Designing a nanobody against an HNH domain-containing protein

The target is an HNH domain-containing protein from Faecalibaculum rodentium, possibly a single domain of it.

Target sequence: MKYGYCFLCGKWSLLERHHIFGGAYRKKSEKYGLVVDLCGIECHREGPNAAHRNKETMDKLHQYGQKKYMCEHNANIDEFRQEFGKNYL

The site combines a helical face, including Lys60, Tyr64, Lys67 and Lys68, with strands bearing Tyr5, Val35 and Asp37 and a loop bearing Phe7 and Leu8. The binder is a nanobody, numbered sequentially rather than by an antibody scheme.

Starting design: QVQLVESGGGSVQAGGSLRLSCAASGSSASDLVMGWFRQAPGKEREGVAALIPILDKTYYANSVKGRFTVSLDNAKNTVYLQMNSLKPEDTALYYCAAARFITGSQLQPEQYKYWGQGTQVTVSA

The two are predicted to dock like this:
Amino acid sequence: MKYGYCFLCGKWSLLERHHIFGGAYRKKSEKYGLVVDLCGIECHREGPNAAHRNKETMDKLHQYGQKKYMCEHNANIDEFRQEFGKNYL
Amino acid sequence: QVQLVESGGGSVQAGGSLRLSCAASGSSASDLVMGWFRQAPGKEREGVAALIPILDKTYYANSVKGRFTVSLDNAKNTVYLQMNSLKPEDTALYYCAAARFITGSQLQPEQYKYWGQGTQVTVSA
């Protein structure tokens, strides 16, 4: 982990690497660069809008990550669903 | 190819207002990360404001919070920077920038791929 500017709030902080698609898809998120750097307390784990505690935040991050994958691989929704199990758009 | 054209720069006295425009083409601005940056002579380029439409999020440097507002007009495919209560230290060449996706901070110029030509803002005391 290192200091930098948080992807969600823009504050200078100690950053945690957030894999946009977790669990069984964590390695794919790493492989395809589907990651964002978040401050650990407020935006990643514990704040009211943190990715792990707020469905709206997580849904938006999933949509952002799906669009990135589809753009970079010229993939359609069915191809994304096959790779990541679900359509978030 | 994403292309960006800024306009709206000019000279104004301290306390005044200006509105900068950034017309995007080659992609819908709502699919991009959009940022405003500025560079004064002898200084490094710094982030001013940014907008990530898919996240419905805006971001501001501390030096401009409460004075500057970034917004998007989807119909015109144009991003605006409304600058109020201008100060002499706001004098700089202002740039619009875009990226399809970023990983890090939206106010870091290294995150952005596409850049406009710049528009000069001069604020006299």

All structures and binding effects here are inferred by computation, not observed. Each candidate is made from the best design so far, the reference, and compared with it. Mutations are always in the binder.

Problem. What happens with Phe101Glu/Gly104Leu in CDR3?

Solution. The modelled interface deteriorates sharply, and no reliable placement emerges. In the reference, Phe101 lies against the target's Tyr64, Lys67, Lys68 and Cys71, while Gly104 grazes its Tyr5 and Phe7. Glutamate might seem suited to lysines, but their hydrocarbon stems may prefer a ring.

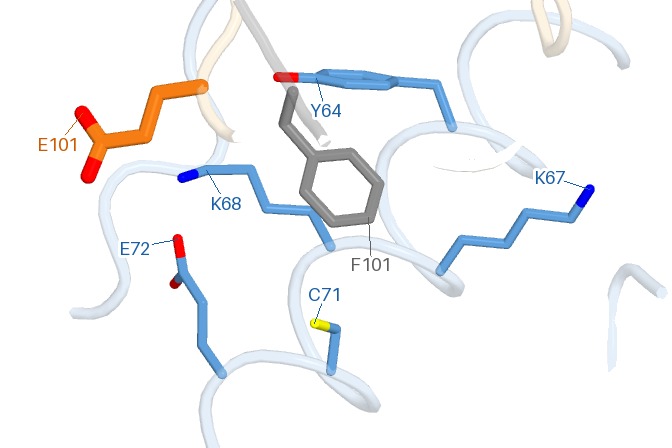
Phe101Glu by the target's Tyr64, Lys67 and Lys68, with the old side chain gray, the new orange and target residues blue. Here and below, any dashes link polar atoms that lie close in one sampled model; a bond that most other predictions lack is treated as absent in the text.

Problem. How does Tyr59His/Phe101Ser, spanning CDR2 and CDR3, compare?

Solution. It is expected to be a weaker binder. Tyr59 hydrogen-bonds to the target's backbone at Phe7 and Leu8, whereas histidine only contacts its Gly10. Ser101 hydrogen-bonds to the target's Lys68 but gives up the ring's other partners. Either loss could matter.

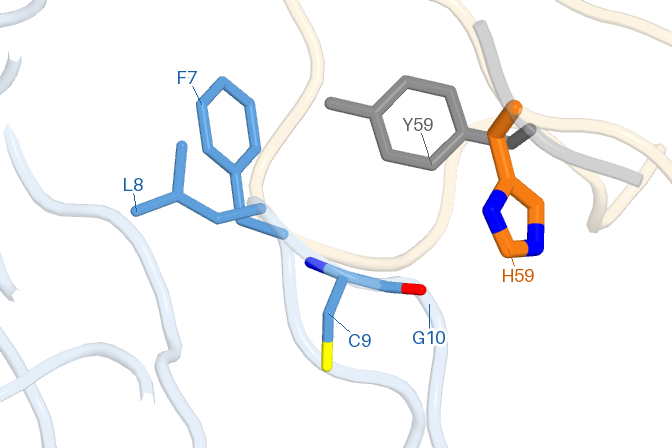
Tyr59His near the target's Phe7, Leu8, Cys9 and Gly10.

Problem. What about Gly104Leu/Ser105Gly in CDR3?

Solution. The modelled interface improves, and this becomes the reference. Leu104 rests against the target's Asp37. Where Ser105 merely touched the target's Tyr5, glycine forms a backbone-to-backbone hydrogen bond with it, perhaps because it can approach more closely. The binder's Tyr59 loses its bond to Phe7.

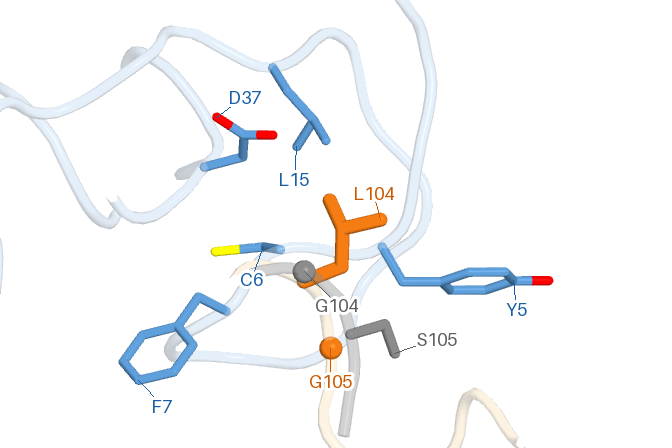
Gly104Leu/Ser105Gly beside the target's Tyr5, Phe7 and Asp37.

Problem. How does Phe101Leu fare alone?

Solution. A much weaker binder is expected, with no dependable docking. Leucine is hydrophobic too, so greasiness alone seems unable to replace a flat ring against the target's helix.

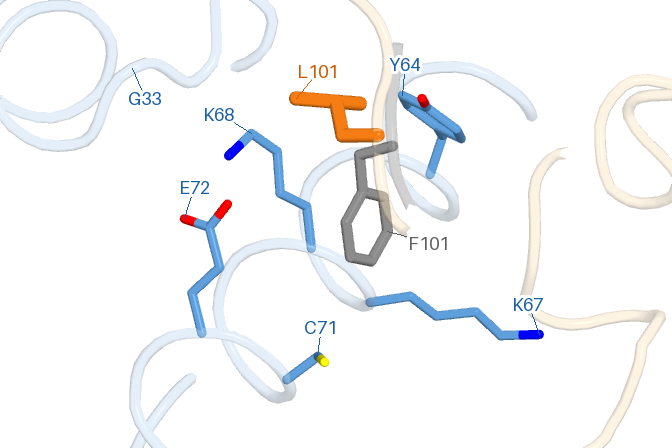
Phe101Leu near the target's Tyr64, Lys67, Lys68 and Cys71.

Problem. What does Thr103Arg do in CDR3?

Solution. It is expected to be a stronger binder and is carried forward. Arginine keeps threonine's contact with the target's Val35 and backbone bond to Asp37, while reaching Val36 and adding a salt bridge to Asp37. That pairing plausibly outweighs the like charge of the target's nearby Arg17. Meanwhile, the binder's Phe101 trades Lys67 and Cys71 for Ile20, and its Val33 and Arg100 meet Tyr64 and Cys71, respectively.

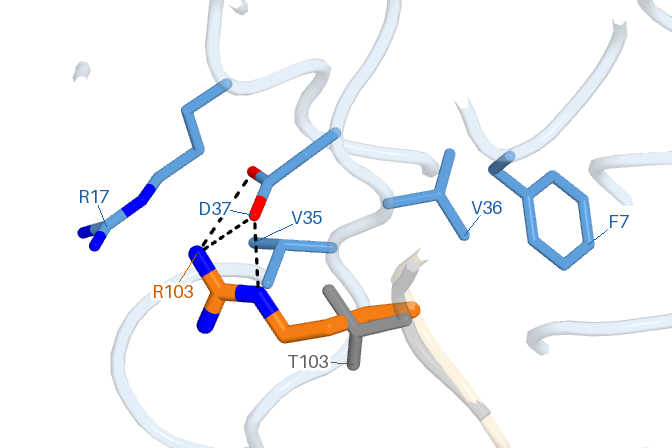
Thr103Arg among the target's Arg17, Val35, Val36 and Asp37.

Problem. What follows from Phe101Ile?

Solution. The modelled interface deteriorates greatly. Isoleucine still touches the target's Tyr64 and Lys68 but misses Ile20, and the binder's Leu55 loses a backbone hydrogen bond to Lys60. The shorter, branched side chain probably fills this space poorly.

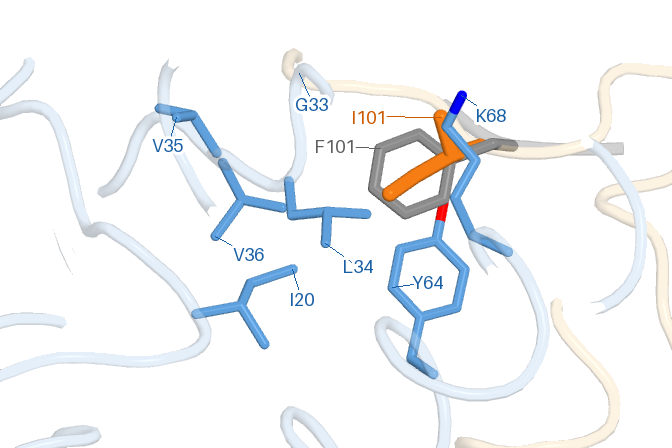
Phe101Ile near the target's Ile20, Tyr64 and Lys68.

Problem. How does Ile52Asn/Phe101Tyr, in CDR2 and CDR3, perform?

Solution. Expect a weaker binder. Ile52 sits against the target's Phe7 and Tyr64, which polar asparagine only brushes. Tyr101 lies along the helix and hydrogen-bonds to the backbone of Lys67, but leaves Ile20. With both changed, tyrosine's own effect is unknown.

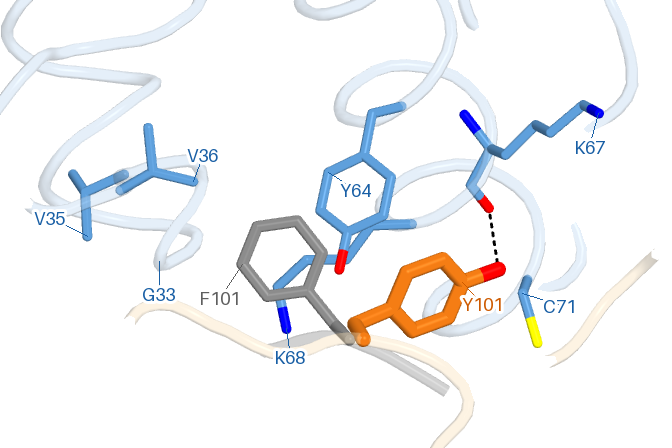
Phe101Tyr beside the target's Tyr64, Lys67, Lys68 and Cys71.

Problem. What comes of Val33Trp/Ile52Tyr, in CDR1 and CDR2?

Solution. The modelled interface deteriorates. Position 33 switches from the target's Tyr64 to Phe7, while position 52 keeps Tyr64 but loses Phe7. The binder's Ile54, Arg100 and Phe101 shed contacts, although Leu55 and Tyr59 gain some. The larger rings may disturb the fit around them.

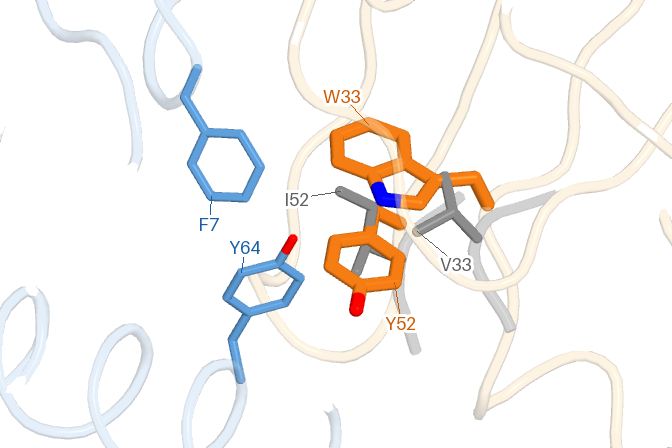
Val33Trp/Ile52Tyr with the target's Phe7 and Tyr64.

Problem. What is the effect of Phe101Leu/Gly105Ala?

Solution. This candidate is expected to be a far weaker binder and cannot be placed with confidence. Leucine already fared badly alone at 101, so we cannot tell whether alanine's methyl also hinders the backbone bond to the target's Tyr5.

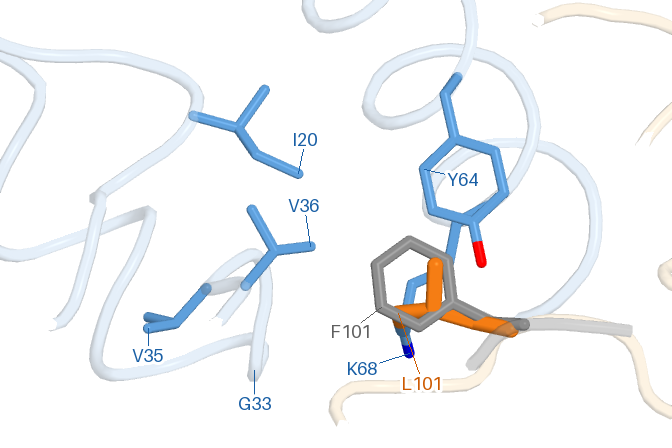
Phe101Leu by the target's Ile20, Tyr64 and Lys68.

Problem. And Phe101Met/Leu104Phe?

Solution. Here the modelled interface deteriorates. Methionine retains the target's Tyr64 and Lys68 but not Ile20. Phe104 only skims the target's Tyr5, Cys6, Phe7 and Asp37, whereas leucine rested against Asp37. Both replacements appear to fit less snugly.

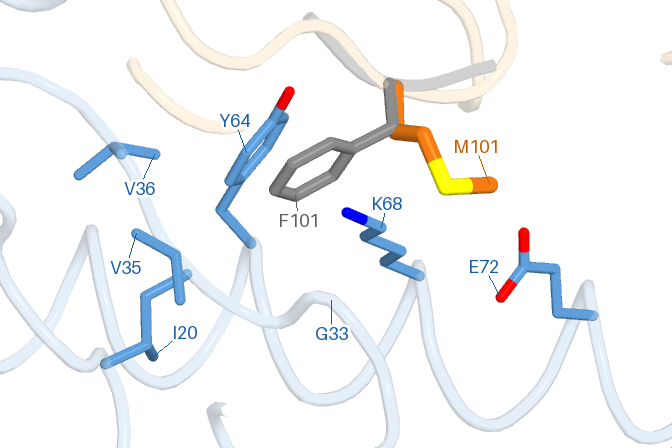
Phe101Met near the target's Ile20, Tyr64 and Lys68.

Problem. How does Tyr59Gly/Lys113Asp, in CDR2 and CDR3, turn out?

Solution. The modelled interface improves, giving a new reference. Tyr59 by now only grazes the target's Phe7 and Leu8, and neither Gly59 nor either residue at 113 makes lasting contact. The binder's Lys57, however, now lies against Leu8 and hydrogen-bonds to its backbone. Removing the ring may make room for this, or the charge reversal may suit a lysine-rich site; the contacts do not settle it.

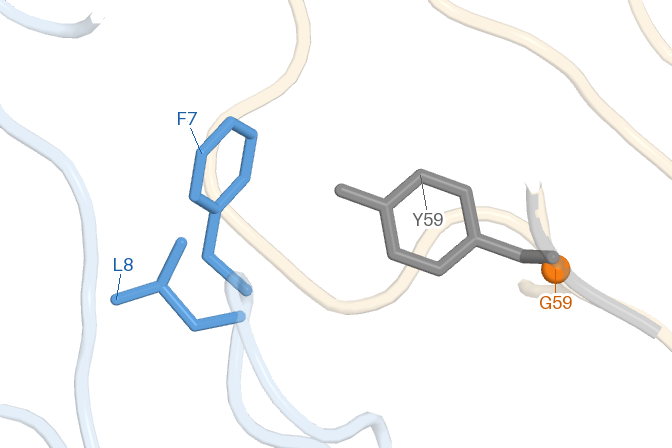
Tyr59Gly near the target's Phe7 and Leu8.

Problem. What if Leu104Gly/Gly105Ser restores the starting residues there?

Solution. A weaker binder is expected. Position 104 loses the target's Asp37, and Ser105 touches Tyr5 without the backbone bond. This supports the value of the pair without separating its members.

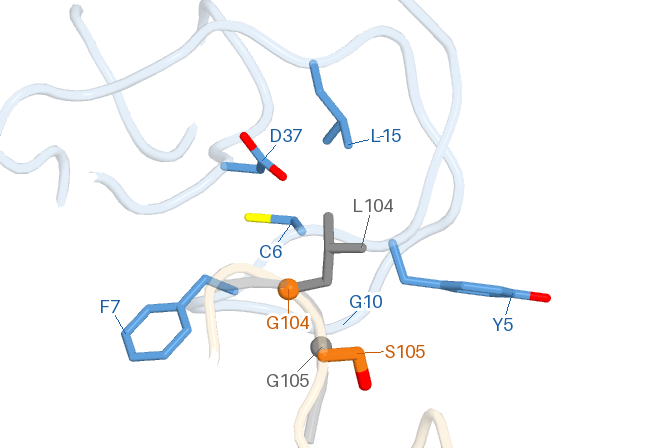
Leu104Gly/Gly105Ser beside the target's Tyr5, Phe7 and Asp37.

Problem. Where does Phe101Ile/Ile102Arg lead?

Solution. The modelled interface deteriorates severely, leaving no trustworthy arrangement. In the reference, Ile102 contacts the target's Phe7 and its backbone hydrogen-bonds to Tyr64. A charge may be unwelcome there, but Phe101Ile alone was already very costly.

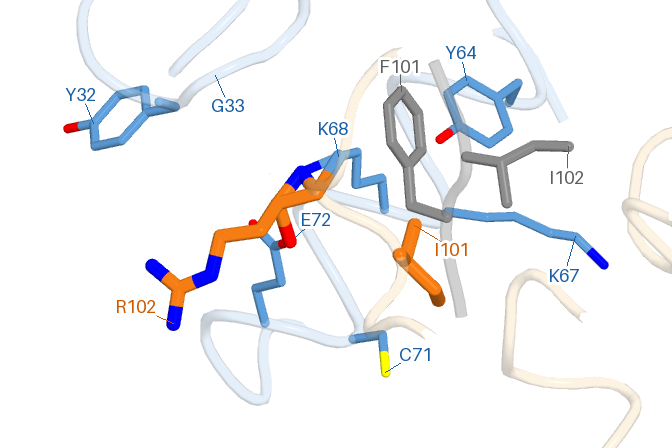
Phe101Ile/Ile102Arg near the target's Tyr64, Lys67 and Lys68.

Problem. What results from Arg100His/Gly105Val in CDR3?

Solution. It is expected to be a much weaker binder, with its position unresolved. Arg100 had reached the target's Cys71, and Gly105 had bonded to Tyr5. Histidine may fall short, or valine may crowd the strand.

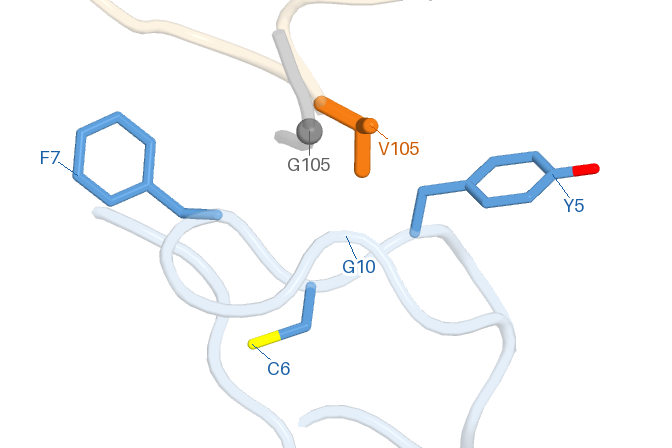
Gly105Val, laid onto the earlier design's pose, by the target's Tyr5, Cys6 and Phe7.

Problem. How does Ile52Leu/Leu55Phe in CDR2 compare?

Solution. The modelled interface deteriorates markedly, and the binder shifts. Phe55 adds the target's Leu8 and Leu61 to its neighbours but loses the backbone bond to Lys60, while Leu52 leaves Tyr64 and scarcely meets Phe7. The binder's Asp56 gains a salt bridge to Lys60 but nears the target's like-charged Glu56, and its Lys57 loses the bond to Leu8. The new contacts apparently cannot repay the disrupted fit.

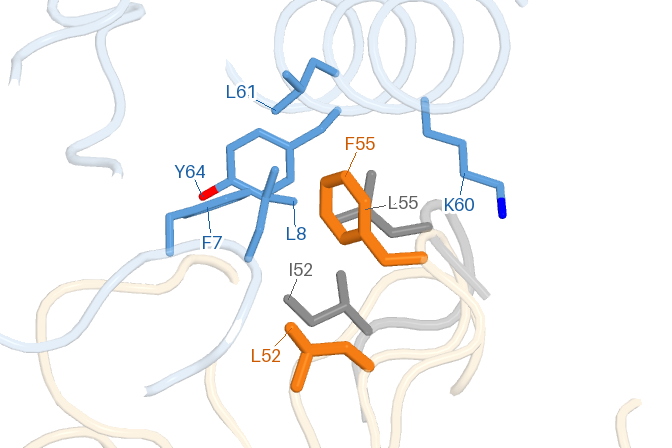
Ile52Leu/Leu55Phe among the target's Phe7, Leu8, Lys60, Leu61 and Tyr64.

Problem. What does Lys57Leu/Phe101His, in CDR2 and CDR3, bring?

Solution. A far weaker binder is expected, and no convincing complex forms. Leucine lacks the amino group with which Lys57 can bond to the target's Leu8 backbone, and histidine offers Ile20 and Tyr64 a smaller, more polar ring. Either could be responsible.

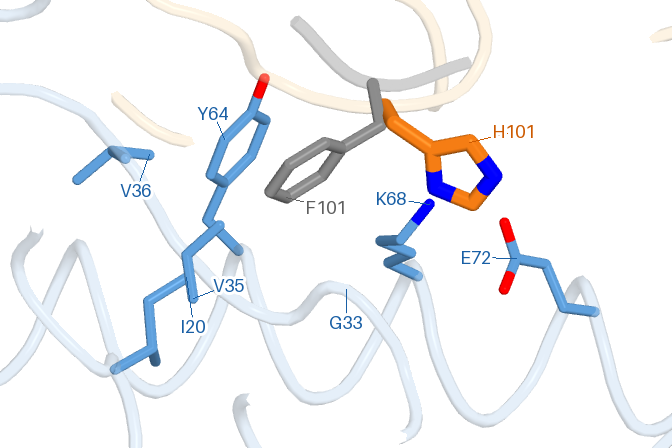
Phe101His, laid onto the earlier design's pose, near the target's Ile20, Tyr64 and Lys68.

The best design overall carries Tyr59Gly/Thr103Arg/Gly104Leu/Ser105Gly/Lys113Asp. It is expected to be a much stronger binder than the start, though confidence in its modelled interface is only moderate.

Final design: QVQLVESGGGSVQAGGSLRLSCAASGSSASDLVMGWFRQAPGKEREGVAALIPILDKTGYANSVKGRFTVSLDNAKNTVYLQMNSLKPEDTALYYCAAARFIRLGQLQPEQYDYWGQGTQVTVSA

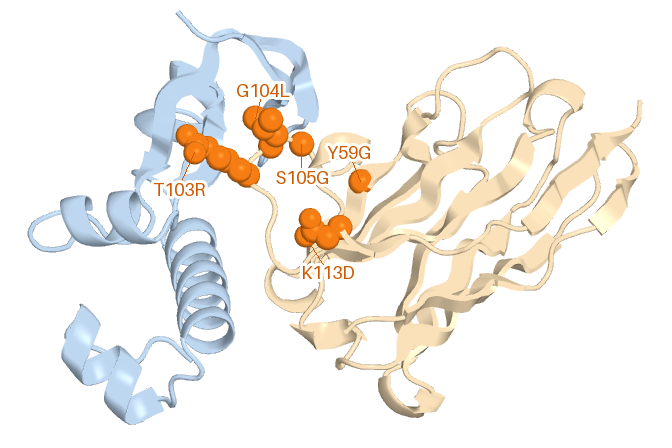
The whole final complex, with the target pale blue, the binder pale orange and side chains that differ from the start as orange spheres.

What does this target want from a binder? The predictions favor phenylalanine at binder position 101, against the target's Ile20, Tyr64 and Lys68. Every candidate replacing it fares worse, though only leucine and isoleucine are tested alone. Around the target's Phe7 and Tyr64, they favor keeping the aliphatic Ile52, Ile54, Leu55 and Ile102.

Along the strands, they favor arginine at 103 to pair with the target's Asp37, and leucine at 104 together with glycine at 105, whose backbone bonds to Tyr5. Lys57 holds the target's Leu8 once Gly59 and Asp113 arrive together, and the binder's Asp31 forms a salt bridge with Lys67.

The predictions argue against aliphatic substitutes at 101 and, less firmly because these come in pairs, against added rings at 33, 52, 55 or 104 and any side chain at 105.